The target was a bacterial DUF402 domain-containing protein.

Target sequence: MKYFEIVEAPEHKYAPRVKNWYGKIDVRDICIKKYPDLPKRELFVIESSEKTIFTDIILFPFLLLSPNVMDVIKMHHERCFYREVILLDQLNGKSELYYLPVFDETEKLLIRNREDLMQEEEVNLKKEIFWIRDSFKRHTIISLELAESLLWREITGLGIKEVKLYTN

Starting minibinder sequence: EKTFFELLIEFAKEHGLSPLIALREFRRFLRKKGFREEAKELRRSFRGGRPNKKANKRLVKAFREFQKDYAKQ

Backbone model:
């Protein structure tokens, strides 16, 4: 099965810049173990301009997904963990609803960084979206099927890069 | 053999586009060049997910023509 990492897309240049996130949510708490302690709803003020684009996927300060993206993910997963995030655009007098998803994370899988370490072992997970921690970096991994579903719904802010996974 | 989606993702990466922008450019090409069956197939695949083998071959063929046209600009 082919897997992709969600990465920065060109339109993220115009993504809203979240302010005041430090001290409200610690990125280390965005995990299954600490999910019950996350606020059910949190409000963040953004810096915006006439060029600001509220993409369906926002990567900074942490992964935020529009309702459209969450709807697609729910079609592929029976159980999704998430909290509500409201982005306040004070300049334009509006607010936008996003979801802060909390996915399963594993250290048992690695992203292959070297082509000459080709292994014939194929990873086949039943999950279509999950996190991998490689050292201290978190990677959001999606299946080909989920990537296609997102593209078919014209999800904005969808940057993807094919990755090879192997068991650690 | 690469699928239509694999070609689209590869094309987007090669030209510094998001996959969505690449898809929109391909749709515009299909309309401009009168590829009605391919446009219909692309739209049907949006509702049904992954195109079947015949549909994928049709889309790949049209995408190769799109790549040639894009390179001329």

All structures and binding outcomes here were predicted by computer, and none was measured.

Introducing Ser18Lys and Arg50Lys into the binder lowered its predicted affinity for the target. Both substitutions placed lysine in loops. Neither the starting design nor the mutant could be positioned reliably on the target, so no contact explained the loss, and the starting design remained the current lead.

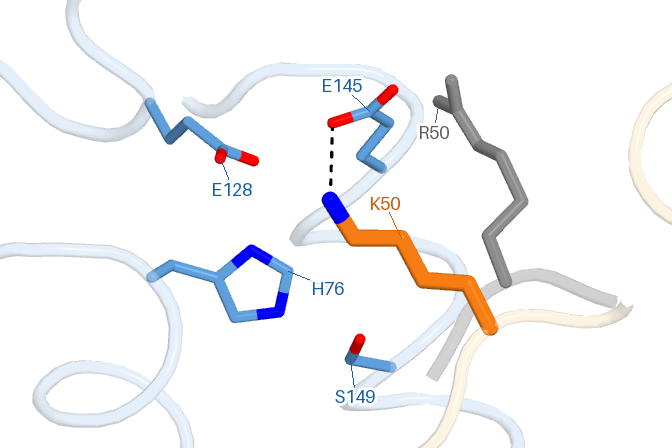
Arg50Lys, with the old binder laid onto the new pose, showing the old side chain in gray, the new one in orange and target His76, Glu128, Glu145 and Ser149 in blue. Here and below, any dashes link polar atoms that lie close in one sampled model; the text goes by what most predictions agree on, which may be fewer bonds.

The binding prediction for Lys53Arg, in the binder's fourth helix, was essentially no change. The substitution preserved the positive charge, and the binding mode stayed uncertain. It was not kept.

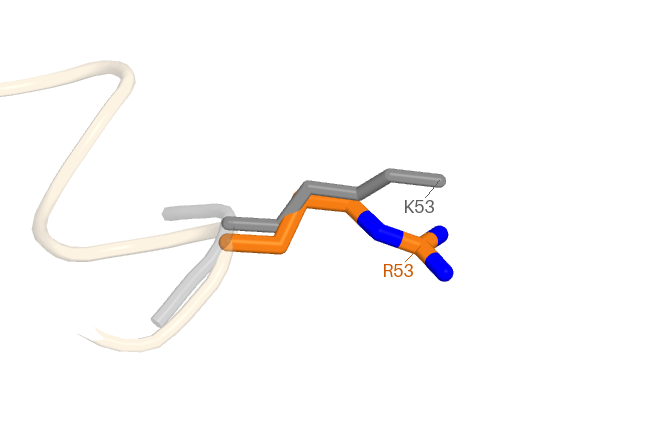
Lys53Arg, with no target residue close enough to be drawn.

The Phe5Leu mutant showed a loss in predicted affinity. An aromatic ring in the binder's first helix gave way to a smaller aliphatic side chain. Reduced hydrophobic surface may have mattered, but neither complex was modelled well enough to tell.

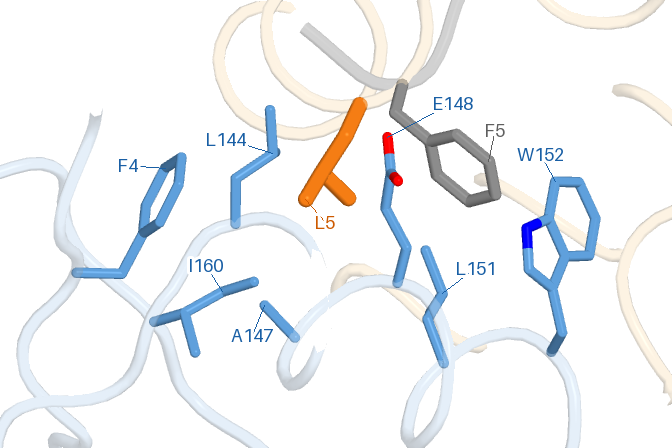
Phe5Leu, with target Phe4, Leu144, Ala147, Glu148, Leu151, Trp152 and Ile160.

After Phe5Asp and Leu8Arg, the binder was predicted to hold the target more loosely than the current lead did. Both replaced hydrophobic residues of the first helix with charged ones, which are costly to bury. With the binder's placement unresolved, the loss could not be traced to either substitution.

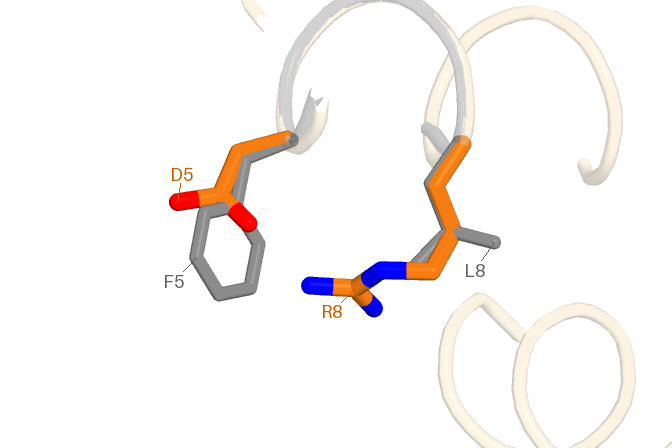
Phe5Asp and Leu8Arg, with the old binder laid onto the new pose and no target residue near enough to draw.

Introduced into the current lead, Pro19Val and Leu42Met produced a loss in predicted binding. The first removed a rigid proline from the second helix, and the other put a more flexible side chain in the third. There was no dependable interface from which to infer a cause.

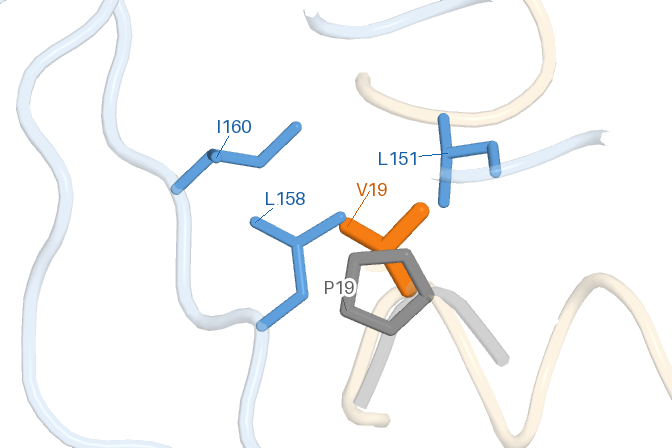
Pro19Val, with target Leu151, Leu158 and Ile160.

Introducing Ser18Asp lowered the binder's predicted affinity. It added a negative charge to the loop between the first two helices. Mutants with either charge there had now fared worse, although the lysine had come with another substitution and the geometry remained too uncertain to explain either result.

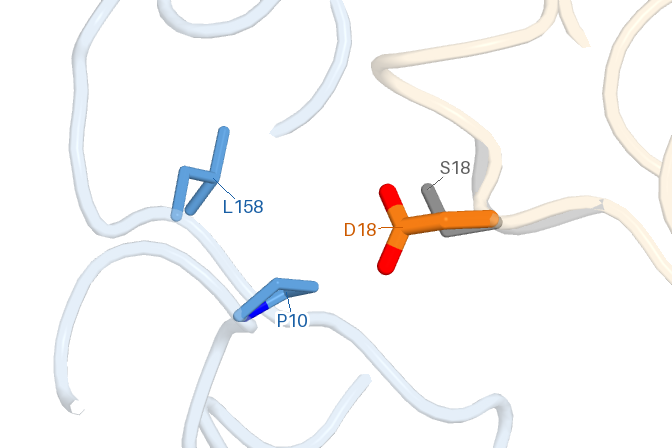
Ser18Asp, with the old binder laid onto the new pose, and target Pro10 and Leu158.

The binding prediction for Lys13Asn was a gain. The binder now took up a well-defined position, in which Asn13, in its first helix, hydrogen-bonded to the backbone of target Ile160. A short, neutral amide is well suited to pairing with exposed backbone and may have helped settle the helix there. This mutant became the current lead.

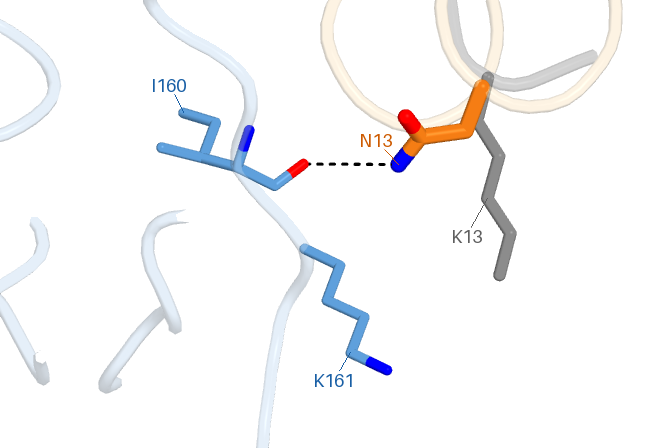
Lys13Asn, with target Ile160 and Lys161.

The Gly48Asn mutant matched the current lead closely in predicted affinity. This binder loop position made no lasting contact with the target as either glycine or asparagine, which fitted the neutral result. Glycine was retained.

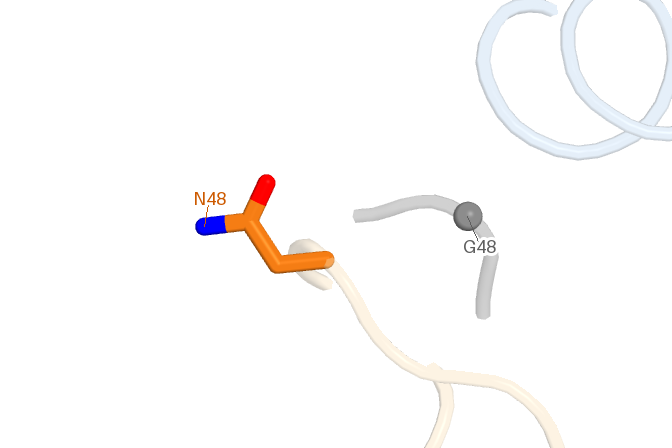
Gly48Asn, with the old binder laid onto the new pose and no target residue within drawing range.

After Leu20Glu, the binder was expected to hold the target more loosely than the current lead did. Leu20, in the second helix, had rested against target Glu154 and Thr156. The glutamate lay against target Glu154 and Ile155 and came near the like charge of target Glu11, while binder Arg24 lost its salt bridge to target Glu154. Repulsion from an already acidic patch was the likely cause, and leucine stayed.

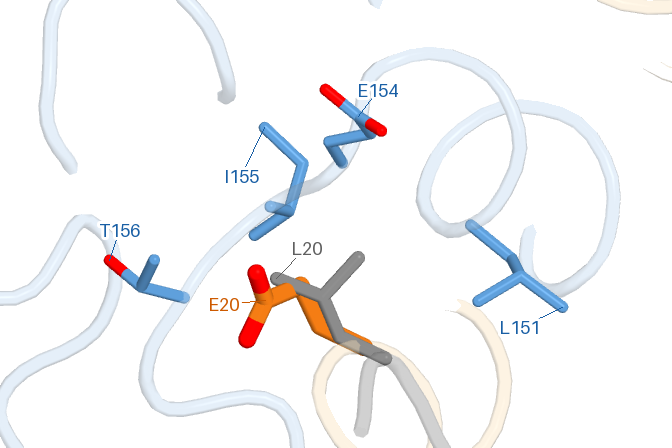
Leu20Glu, with target Leu151, Glu154, Ile155 and Thr156.

Introduced into the current lead, Glu6Leu and Leu42Phe produced no net change in predicted binding. In the first helix, Leu6 still touched target Lys2 but gave up the salt bridge to it, while also removing a like charge near target Glu162. In the third helix, Phe42 met target Trp152 as leucine had. Elsewhere, binder Ser18 and Pro51 gained contacts with target Pro10 and Trp152 respectively, and the binder's Asn13 hydrogen bond and Arg24 salt bridge disappeared. These changes may have offset one another, and neither substitution was kept.

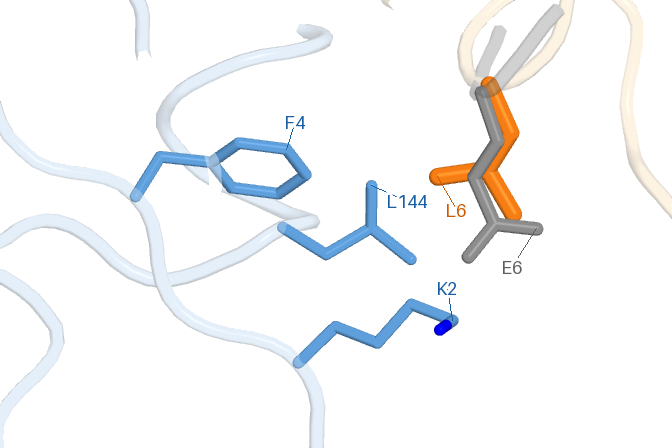
Glu6Leu, with target Lys2, Phe4 and Leu144.

Introducing Phe4Leu into the binder's first helix raised its predicted affinity. The phenylalanine had packed against target Trp152, whereas the leucine only grazed it, so the contacts alone did not explain the gain. One possibility was that a smaller side chain let neighbouring binder residues fit better around the tryptophan. Phe4Leu joined Lys13Asn in the current lead.

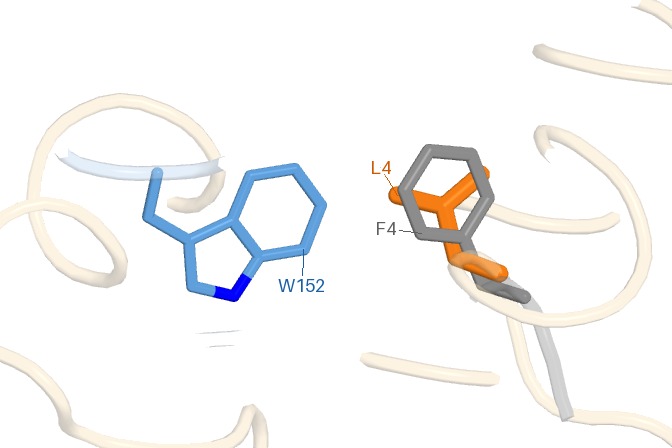
Binder Phe4Leu, with target Trp152.

The binding prediction for Phe35Tyr was no appreciable change. It added a hydroxyl to a binder loop residue that had no persistent contact with the target before or after, and it was not carried forward.

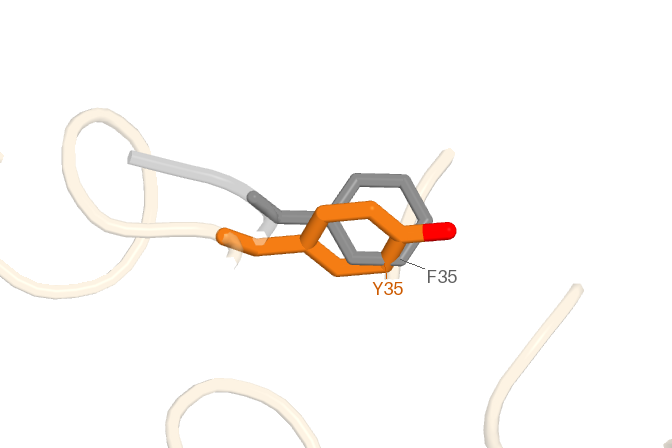
Phe35Tyr, with no target residue close enough to appear.

The Arg27Gly mutant came out about level with the current lead in predicted affinity. Removing this side chain from the second helix broke a salt bridge to target Glu154, and binder Pro19 lost contact with target Leu151. The bridge appeared dispensable, perhaps because binder Arg24 also paired with that glutamate. The lead kept Arg27.

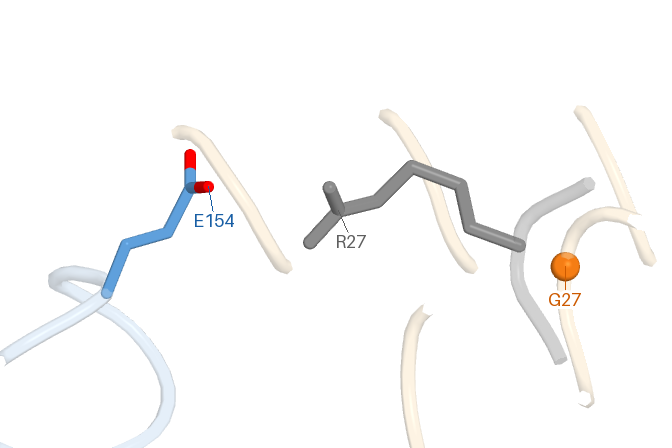
Arg27Gly, with target Glu154.

After Ile9Val and Glu41Gln, the binder was predicted to hold the target more tightly than the current lead did. Val9, in the first helix, maintained the contact with target Ile160 using a smaller branched side chain. Position 41, in the third helix, lost its charge but engaged the target in neither form, and binder Ser45 no longer touched target Trp152. The contacts offered no clear reason for the gain, and neither substitution was tested alone. Both were carried forward.

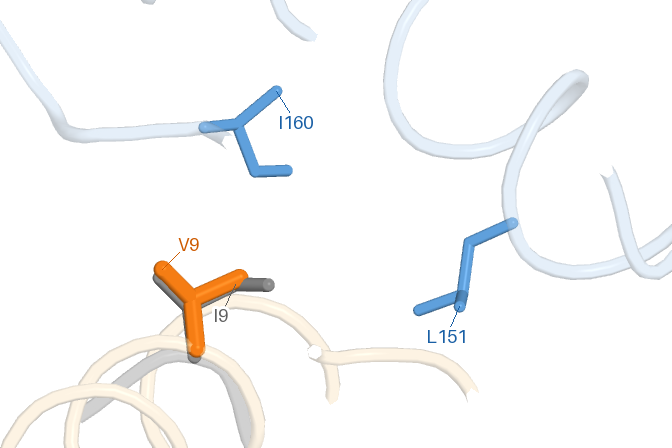
Ile9Val, with target Leu151 and Ile160.

Introduced into the current lead, Phe46Leu left predicted binding about the same. Phe46, in the third helix, had lain against target Trp152 and hydrogen-bonded through its own backbone to target Arg153. Leucine kept the tryptophan contact but not the bond, and binder Glu6 no longer sat near the like charge of target Glu162. An aromatic ring seemed unnecessary here, but the substitution was not adopted.

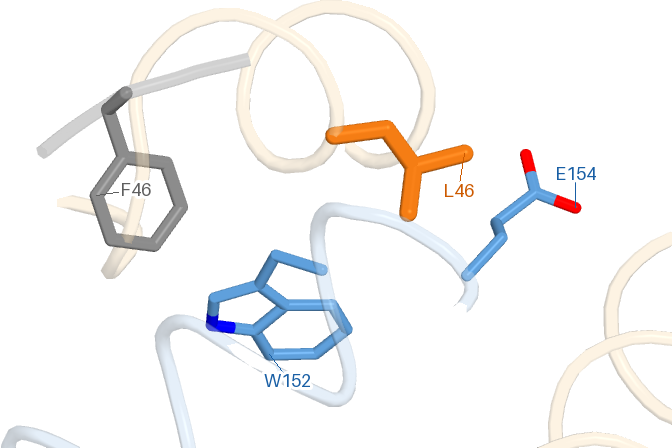
Phe46Leu, with the old binder laid onto the new pose, and target Trp152 and Glu154.

Introducing Phe46Met raised the binder's predicted affinity greatly. Like leucine, methionine kept the contact with target Trp152 and lost the backbone hydrogen bond, but it also reached target Glu154. Binder Glu6 gained a contact with target Leu144, while binder Arg50 lost a salt bridge to target Glu148. Since leucine had brought no gain, removing the ring was probably not enough, and methionine's flexible, unbranched chain may have followed this surface more closely. The mutant became the current lead.

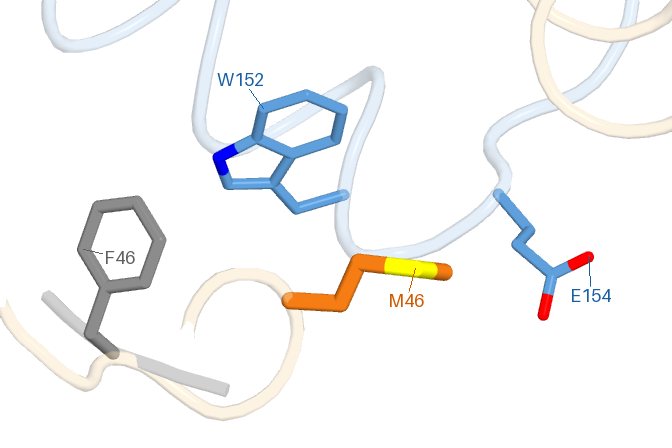
Phe46Met, with the old binder laid onto the new pose, and target Trp152 and Glu154.

The binding prediction for His15Asn was little or no change. Neither side chain at this position in the first helix formed a stable contact with the target, and histidine was retained.

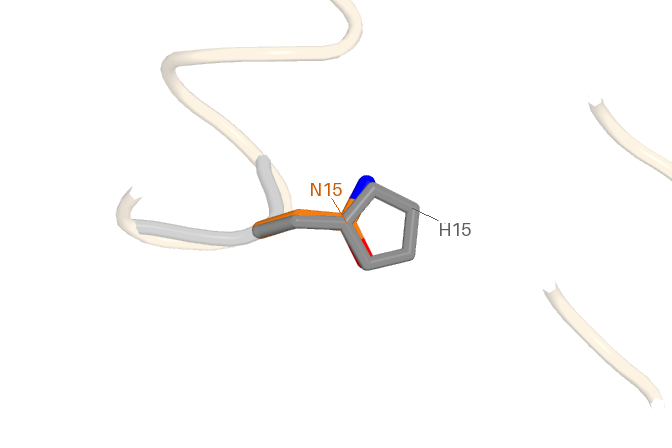
His15Asn, with no target residue near enough to be shown.

The Leu8Arg mutant showed a large loss in predicted affinity. Leu8, in the first helix, had packed against target Trp152. Arginine instead lay against target Leu151 and hydrogen-bonded to its backbone. Binder Phe5 also lost contact with target Trp152, and binder Glu6 no longer packed against target Lys2 and Leu144. The long, charged side chain apparently disturbed the seating of the helix, at a cost the new hydrogen bond could not repay. Leucine stayed.

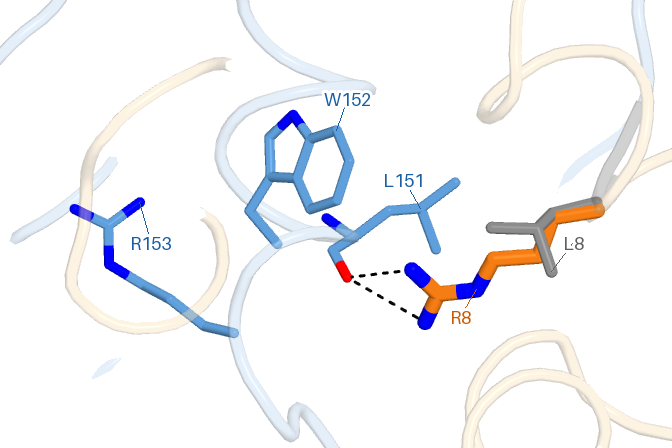
Leu8Arg, with target Leu151, Trp152 and Arg153.

The best design overall carried Phe4Leu, Ile9Val, Lys13Asn, Glu41Gln and Phe46Met. It was predicted to bind far better than the starting design, and its interface was modelled with confidence.

Final sequence: EKTLFELLVEFANEHGLSPLIALREFRRFLRKKGFREEAKQLRRSMRGGRPNKKANKRLVKAFREFQKDYAKQ

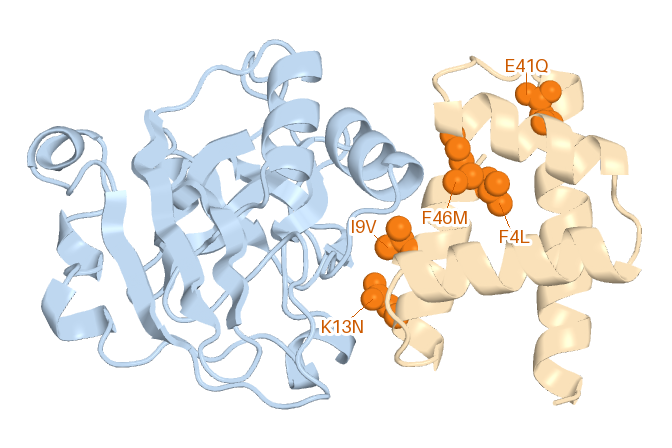
The whole final complex, with the target in pale blue, the binder in pale orange and the side chains that differ from the start as orange spheres.

The predictions favored a binder that covered target Leu151, Trp152 and Ile160 with hydrophobic side chains. Binder Phe5 lay against all of these and extended to target Phe4, Leu144, Ala147 and Glu148. Binder Leu8, Leu23, Leu42 and Met46 gathered around the tryptophan, while Val9 and Pro19 covered the isoleucine. Fit appeared to matter more than bulk: phenylalanine did better than leucine at binder position 5, leucine did better than phenylalanine at position 4, and methionine did far better than either at position 46.

Around this core, the predictions favored a neutral amide at binder position 13, where asparagine bonded to the backbone of target Ile160, and a nonpolar side chain at position 20, beside target Glu154 and Thr156. Binder Ser18 hydrogen-bonded to target Glu11, and binder Glu6 and Arg24 formed salt bridges with target Lys2 and Glu154 respectively, although some mutants lost salt bridges at no net cost. Substitutions at the non-contacting binder positions 15, 35 and 48 made little difference. The changes to avoid, by these predictions, were an acidic side chain at binder position 18 or 20, loss of the ring at position 5 and, above all, arginine in place of the leucine that met target Trp152 from position 8.